# Reshaping a minibinder for an NLI interacting factor-like phosphatase

The surface we are looking at is a patch of helices and loops, where oily side chains lie among polar and charged ones. It belongs to the NLI interacting factor-like phosphatase of Paracidovorax konjaci, and our binder is a helical protein of 72 residues.

Here is the target, possibly one domain of the full protein: MRPVLFLDLDDTLCLNAPYGGLHARQAVRVPGNAPPDFYERLFAPGAVAFMNTLLDEFQPGIVLTTSWLALLEREDFIEIFCRTGLQRVANALHAHWDAPSNRGTSRVEAIDAWLARYHEEGQPVLILDDVISGESLIGSFHEGCGRAVLCEVDQGLNEGHLNLARQALKRPYVNSQPWL

And here is the starting binder: MRERRHGPAAAYAFMERLEAALERAGSYEEKERALRRLLREYLGDEADEIDDAVIEFFLRNRRGLFRFLLEH

Predicted complex (target, then binder):
Amino acid sequence: MRPVLFLDLDDTLCLNAPYGGLHARQAVRVPGNAPPDFYERLFAPGAVAFMNTLLDEFQPGIVLTTSWLALLEREDFIEIFCRTGLQRVANALHAHWDAPSNRGTSRVEAIDAWLARYHEEGQPVLILDDVISGESLIGSFHEGCGRAVLCEVDQGLNEGHLNLARQALKRPYVNSQPWL
Amino acid sequence: MRERRHGPAAAYAFMERLEAALERAGSYEEKERALRRLLREYLGDEADEIDDAVIEFFLRNRRGLFRFLLEH
């Protein structure tokens, strides 16, 4: 069964050093104004390698949870991923590719809403986030079941996260919260 | 090139005031108003150019907001 992978961008792929979501919005809206090194420096190289390793191994469906969803459309994300070494992510976007935290809903609530609608029983689940944007995931059922990999501030995804991520993607996920 | 208006202390003070206001806010609309008011105090009239999509982004990404404040 194809796993699903919930993907944040800030502090997971993008360290805002120096570019982030507002720069991405401008780069897609006014391409001539993008810095010449924008796509080279948007995502951390270690996080790009991490994602490509997992996608080669598991071919998961990608669902974006990032705050950049307020700024960008699906086509914009595809362009960005294709130009940053993440063609595999662009190709793996789920049909139901976004789980936005609209109107102040928490990250865990956005993920739970997506799972309630689309999760198939036993489908493996991995959540990639950070301790700030993913604060609501700390202490959650998903974290307790080993489904959340939470980066520290300014860390980004790296080789140290691979074991937990692989374990989550190998194991069937049964959500024991039946109200979801 | 935009000349930097504020030092880091102003950005930290902004974030403290924002978090206090967000704790008191009962709705998204109250949160939006609080952030826009603080942005206008910090940026003056330039805050009026910040559209609703960017406000929503800032409310979801406090680190992104803080970085923005440090740059302005």
């Amino acid at each position: 069964m194809r796993p699903v992978l919930f993907l944040d961008l800030d502090d997971t792929l993008c360290l805002n050093a120096p570019y982030g979501g507002l720069h991405a919005r401008q780069a897609v809206r006014v391409p001539g104004n993008a810095p010449p090194d924008f796509y080279e420096r948007l995502f951390a190289p270690g996080a790009v390698a991490f994602m490509n390793t997992l996608l080669d191994e598991f071919q998961p469906g990608i669902v974006l949870t990032t705050s950049w969803l307020a700024l960008l459309e699906r086509e914009d994300f595809i362009e960005i991923f294709c130009r940053t070494g993440l063609q595999r992510v662009a190709n793996a976007l789920h049909a139901h590719w976004d789980a936005p935290s609209n109107r102040g809903t928490s990250r865990v609530e956005a993920i739970d809403a997506w799972l309630a609608r689309y999760h198939e029983e036993g489908q493996p689940v991995l959540i990639l986030d950070d301790v700030i944007s993913g604060e609501s995931l700390i202490g959650s059922f998903h974290e307790g079941c080993g489904r959340a990999v939470l980066c520290e501030v300014d860390q980004g995804l790296n080789e140290g996260h691979l074991n937990l991520a692989r374990q989550a993607l190998k194991r069937p996920y049964v959500n024991s919260q039946p109200w979801l | 090139m935009r000349e930097r208006r504020h030092g880091p202390a102003a950005a930290y003070a902004f974030m403290e005031r924002l978090e206090a206001a967000l704790e008191r806010a009962g709705s998204y609309e109250e949160k939006e108003r609080a952030l826009r008011r603080l942005l206008r105090e910090y940026l003056g009239d330039e805050a009026d150019e910040i559209d609703d999509a960017v406000i929503e982004f800032f409310l979801r990404n406090r680190r992104g907001l803080f970085r923005f404040l440090l740059e302005h």

Every structure you meet, and every gain, loss or tie, is a computational estimate, with nothing measured. Each design changes the best binder so far, which we call the parent. Our starting parent has no reliably modelled position on the target.

## D51A + V54A + F58Y

We begin with D51A + V54A + F58Y, which comes out behind in the prediction. The binder loses a loop's negative charge, while its fourth helix has a valine trimmed and gains a hydroxyl. Neither version docks convincingly, so contacts cannot explain the loss.

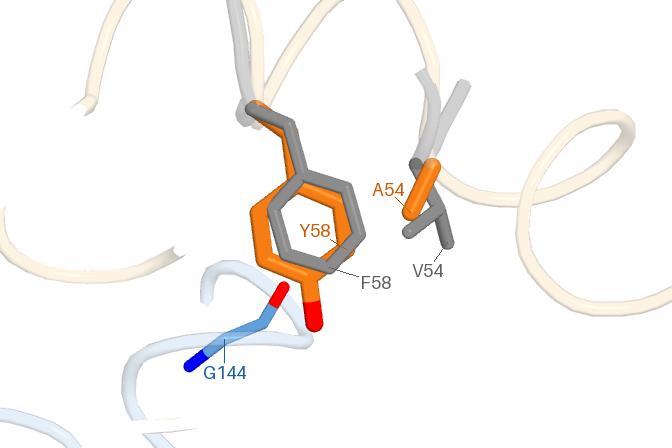
V54A and F58Y with target Gly144, the old binder laid onto the new pose; old side chains are gray, new ones orange and target residues blue. These views use one predicted model apiece and draw its polar contacts as dashes; the description keeps to bonds found in a majority of the models.

## A53G + E56D + R63S

A53G + E56D + R63S leaves predicted affinity about level. Some contacts do emerge: binder Gly53 grazes target Ala70 and Leu71, Asp56 brushes target Ser101, and Ser63 rests against target Asn16. These smaller residues reach the surface without a net benefit, and we keep the parent.

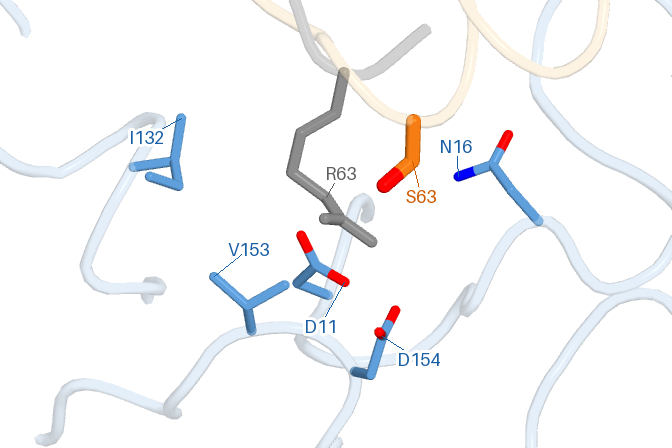
R63S with target Asp11, Asn16, Ile132, Val153 and Asp154.

## A13R

A13R is predicted to be harmless. It puts a long, positive side chain on the binder's first helix, but the placement stays uncertain and the change is left behind.

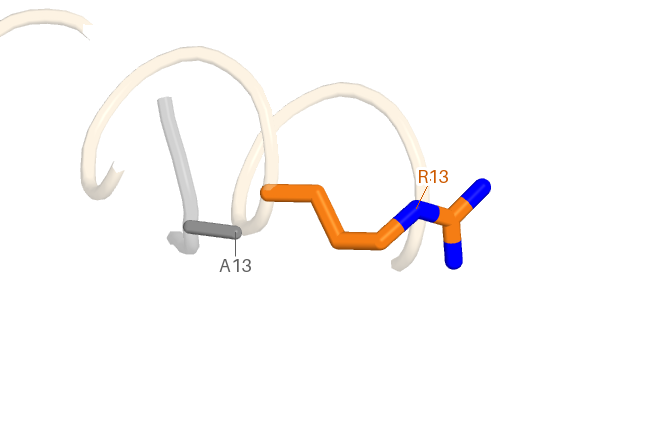
A13R, with no target residue close enough to draw.

## V54I + F57M + R67Y

With V54I + F57M + R67Y, predicted affinity falls. The binder's fourth helix gains bulk at 54 and trades a ring for a flexible chain at 57, while its fifth loses a charge. Without a trustworthy pose, we cannot assign blame.

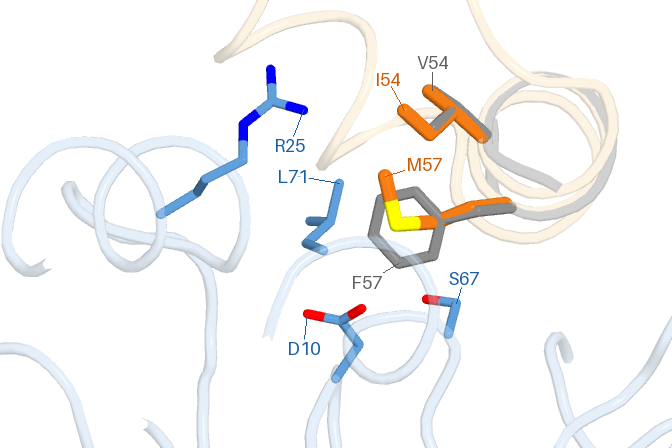
F57M and V54I with target Asp10, Arg25, Ser67 and Leu71, the old binder laid onto the new pose.

## E56D + F57N + R67E

E56D + F57N + R67E is predicted to weaken binding. It shortens an acid, makes binder position 57 polar and reverses the charge at 67. Losing an oily ring may matter, though no dependable contacts support that guess.

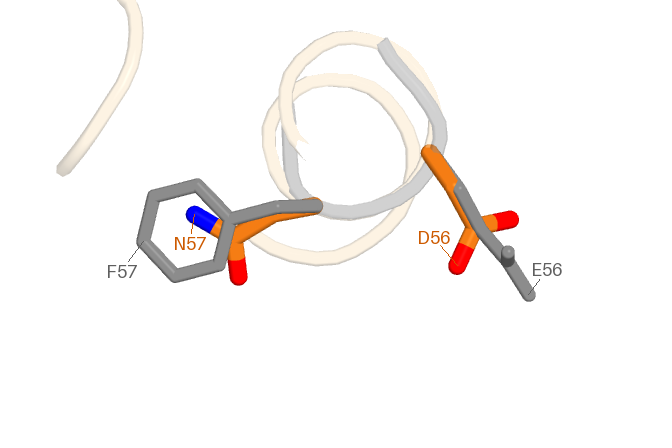
F57N and E56D, the old binder laid onto the new pose, with no target residue close enough to draw.

## D51Q + A53M + E56T

The prediction puts D51Q + A53M + E56T behind the parent. Two acids disappear from the binder, and methionine adds bulk to its fourth helix. Docking remains unsettled, so the cause is open.

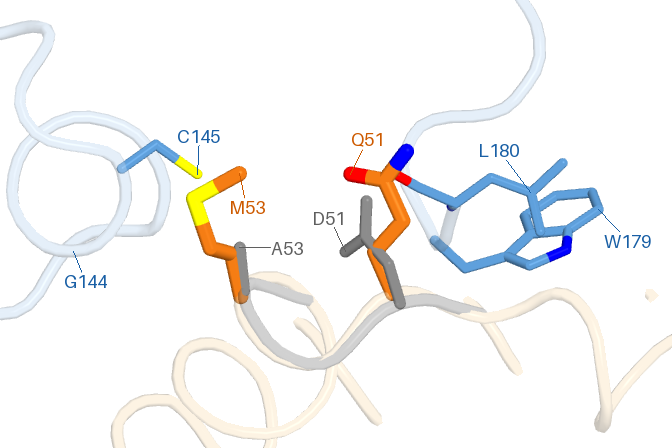
D51Q and A53M with target Gly144, Cys145, Trp179 and Leu180, the old binder laid onto the new pose.

## F57W

F57W alone is predicted to be harmful. Here we can pin the loss on one position, although we have no reliable contacts. Tryptophan is also aromatic, so perhaps its larger size or different shape suits the site less well.

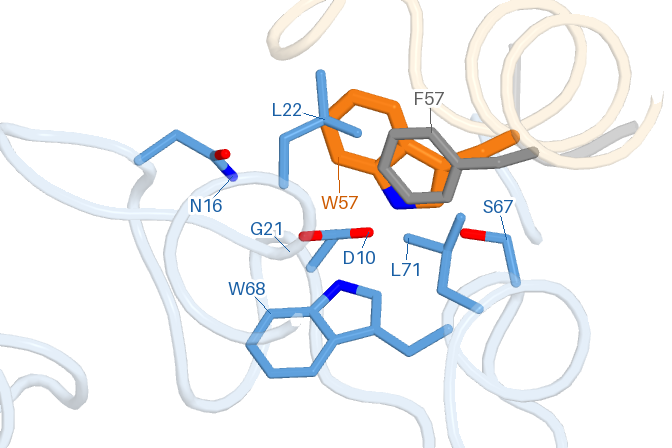
F57W with target Asp10, Asn16, Gly21, Leu22, Ser67, Trp68 and Leu71.

## Y28Q

Y28Q makes little difference to predicted binding. A polar amide replaces a ring on the binder's second helix, and neither version finds a convincing seat.

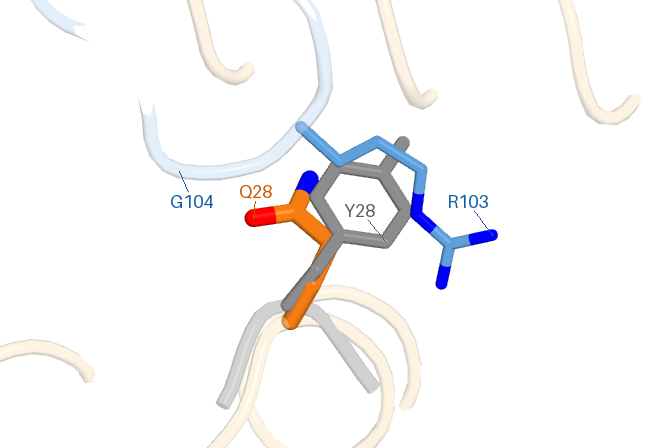
Y28Q with target Arg103 and Gly104.

## R33A

For R33A, the prediction is roughly a tie. Removing this positive charge from the binder's second helix does not settle its placement, and the parent stays.

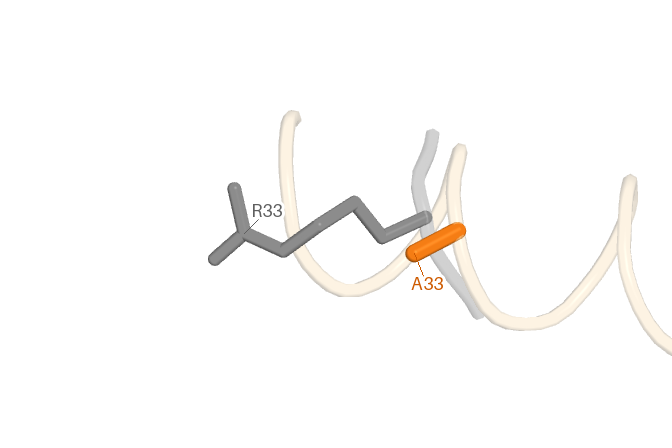
R33A, with no target residue close enough to draw.

## D51N + E56R + R67H

Predicted affinity drops with D51N + E56R + R67H. The binder has one acid neutralized, another turned positive and an arginine replaced by histidine. Charge could be involved, but the uncertain pose offers no explanation.

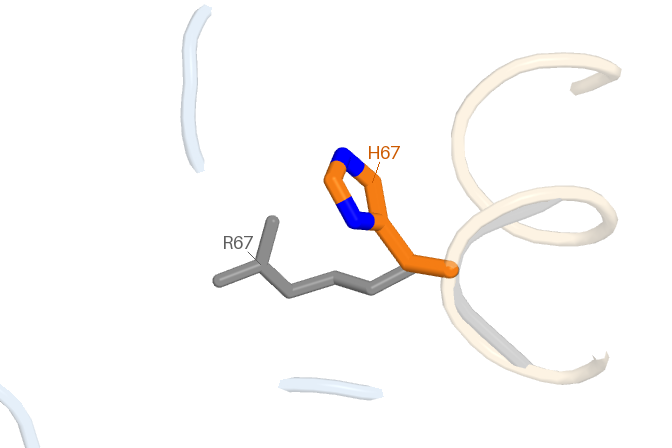
R67H, the old binder laid onto the new pose, with no target residue close enough to draw.

## F57L + R63N + R67D

F57L + R63N + R67D is predicted to be neutral. Leucine keeps binder position 57 oily, while the fifth helix gives up two arginines. A tie between poorly placed binders says little about what these positions can tolerate.

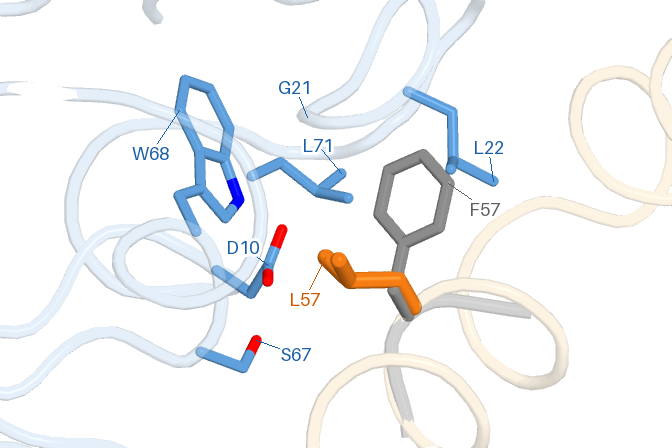
F57L with target Asp10, Gly21, Leu22, Ser67, Trp68 and Leu71, the old binder laid onto the new pose.

## R63M

R63M leaves predicted binding much as it is. Binder Met63 keeps a long side chain without the charge and forms no lasting contact with the target. We still have our original parent.

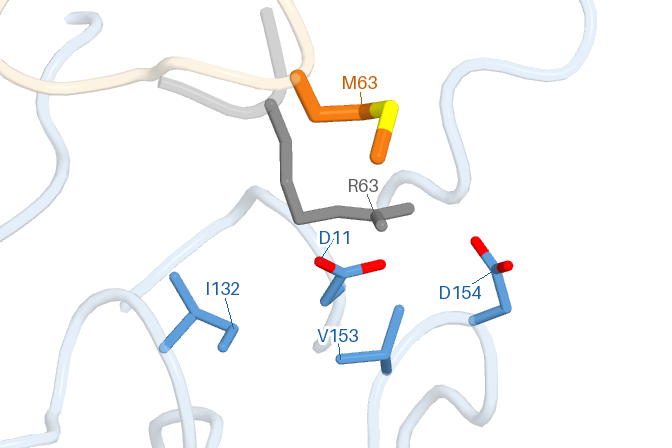
R63M with target Asp11, Ile132, Val153 and Asp154.

## R60Q

R60Q is predicted to strengthen binding greatly. Where Arg60 leaves the binder without a clear placement, Gln60, on the fourth helix, nestles against target Ser67 and Ser101.

Why might that be? Glutamine is shorter and uncharged, and its amide suits polar neighbors. Arginine may be too large here, or repelled by the target's nearby Arg103. This design becomes the parent.

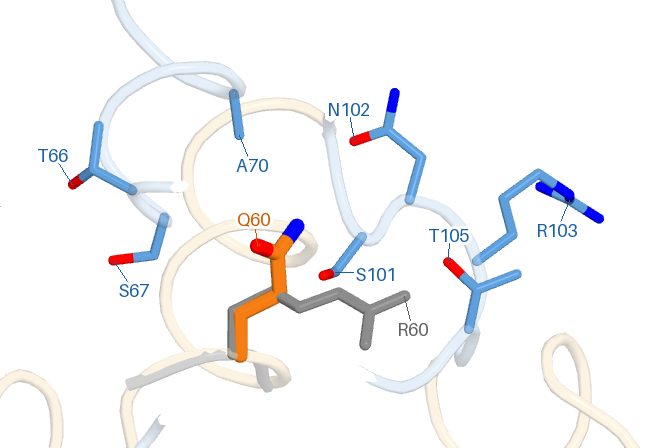
R60Q with target Thr66, Ser67, Ala70, Ser101, Asn102, Arg103 and Thr105.

## E56D

E56D, on this new parent, is predicted to be harmless. Binder Glu56 lies against target Ala70 and Asn102 and hydrogen-bonds to the backbone of Arg103; the shorter Asp56 only skims Ala70. Binder Gln60 also loses touch with target Ser101, while binder Tyr28 picks up target Gly104.

That new contact may compensate, or the lost ones may be worth little. We keep Glu56.

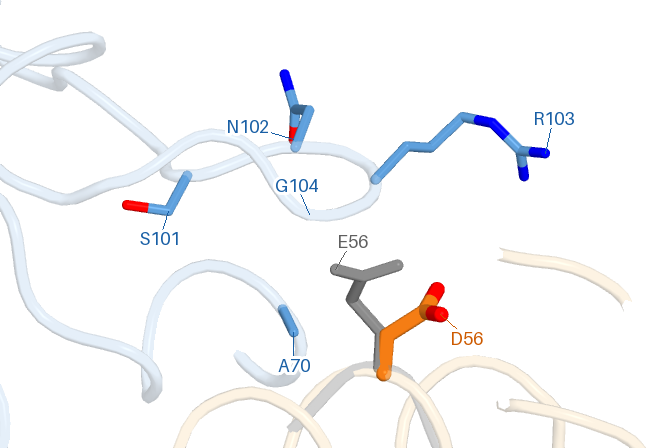
E56D with target Ala70, Ser101, Asn102, Arg103 and Gly104.

## G7P + Y28I + R33A

G7P + Y28I + R33A comes out ahead in the prediction. Binder Ile28 leans on target Arg103, as the tyrosine does in the parent, and binder Glu32 gains a salt bridge to that arginine. Binder positions 7 and 33 have no persistent target contact before or after.

Proline may stiffen its loop, and the other changes may help the second helix present its acids. We cannot divide the credit, since the earlier tie for R33A comes from a poorly docked parent. All three changes are carried forward.

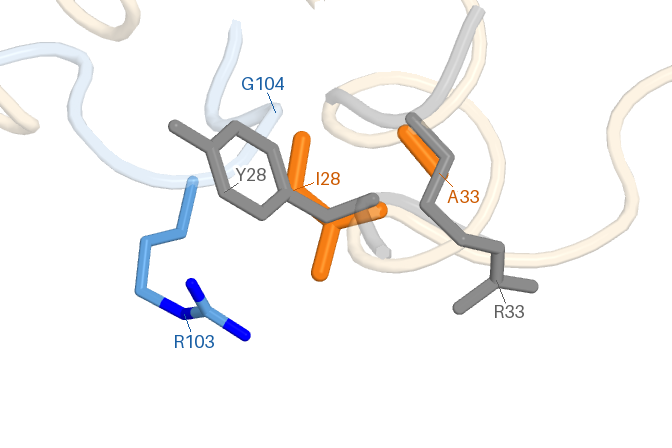
Y28I and R33A with target Arg103 and Gly104.

## F57W + Q60L + E71H

Predicted affinity falls sharply with F57W + Q60L + E71H. In the parent, binder Phe57 sits among target Leu22, Ser67, Trp68 and Leu71. Trp57 gains a hydrogen bond to Ser67 but loses Trp68. Binder Leu60 still touches Ser67, yet lacks glutamine's contact with Ser101 and its hydrogen bond to Asn102. On the binder's fifth helix, His71 loses glutamate's faint contact with target His23.

The damage spreads: binder Glu56 lets go of target Asn102 and the Arg103 backbone, and binder Asn61 loses its hydrogen bond to Ser67. A bulkier ring and a missing amide plausibly disturb this polar network together. The parent stays.

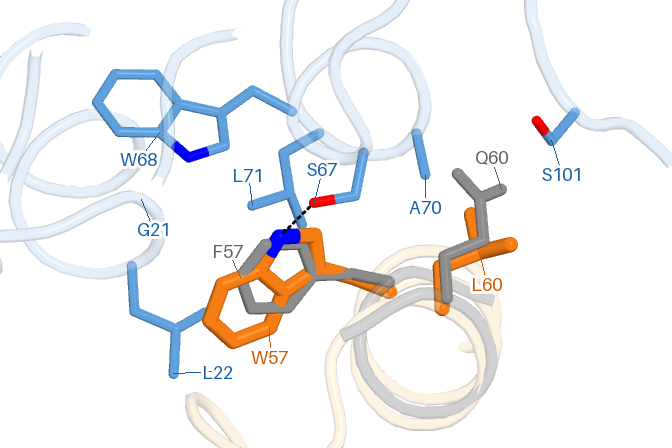
F57W and Q60L with target Gly21, Leu22, Ser67, Trp68, Ala70, Leu71 and Ser101.

## E29F + F57V + F68W

E29F + F57V + F68W lands far behind in the prediction, and the binder no longer docks reliably. In the parent, Glu29 forms a salt bridge with target Arg103, Phe57 fills its largely oily site, and Phe68 touches target Leu22. Removing the acid, shrinking one side chain and enlarging another could each contribute.

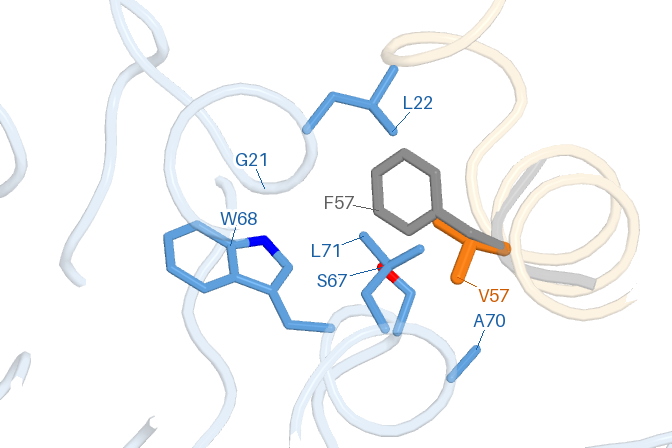
F57V with target Gly21, Leu22, Ser67, Trp68, Ala70 and Leu71, the variant laid onto the parent's pose.

## The resulting binder

Our best design carries G7P + Y28I + R33A + R60Q. It is far ahead of the start in the prediction, with a confidently modelled interface.

Its sequence is: MRERRHPPAAAYAFMERLEAALERAGSIEEKEAALRRLLREYLGDEADEIDDAVIEFFLQNRRGLFRFLLEH

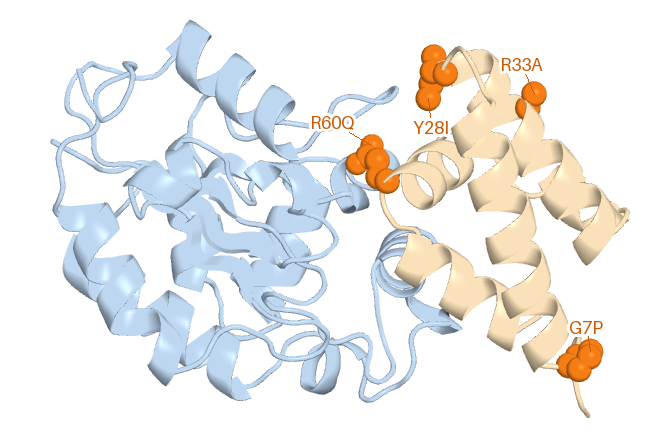
The whole final complex, with the target pale blue, the binder pale orange and side chains that differ from the start as orange spheres.

## What this target wants

The predictions favor an oily center, with binder Phe57 against target Leu22, Trp68 and Leu71, and binder Val54, Phe58 and Phe68 also covering Leu22. Beside it, they favor neutral amides: binder Gln60 meets target Ser67, Ser101 and Asn102, and binder Asn61 hydrogen-bonds to target Asp10 and Ser67.

Around the edge, the model pairs opposite charges. Binder Glu29 and Glu32 hold target Arg103, with Ile28 alongside, and binder Asp51 meets target Arg25. Binder Arg63 bridges target Asp11 and Asp154 and touches Ile132, while binder Arg67 rests on target Asn16. These contacts are less well tested individually, and binder position 56 accepts either acid.

The clearest things to avoid, by these predictions, are arginine at binder position 60 and tryptophan at 57. Leucine at 60, valine at 57 and losing the acid at 29 or 51 also deserve caution, though each appears only alongside other changes.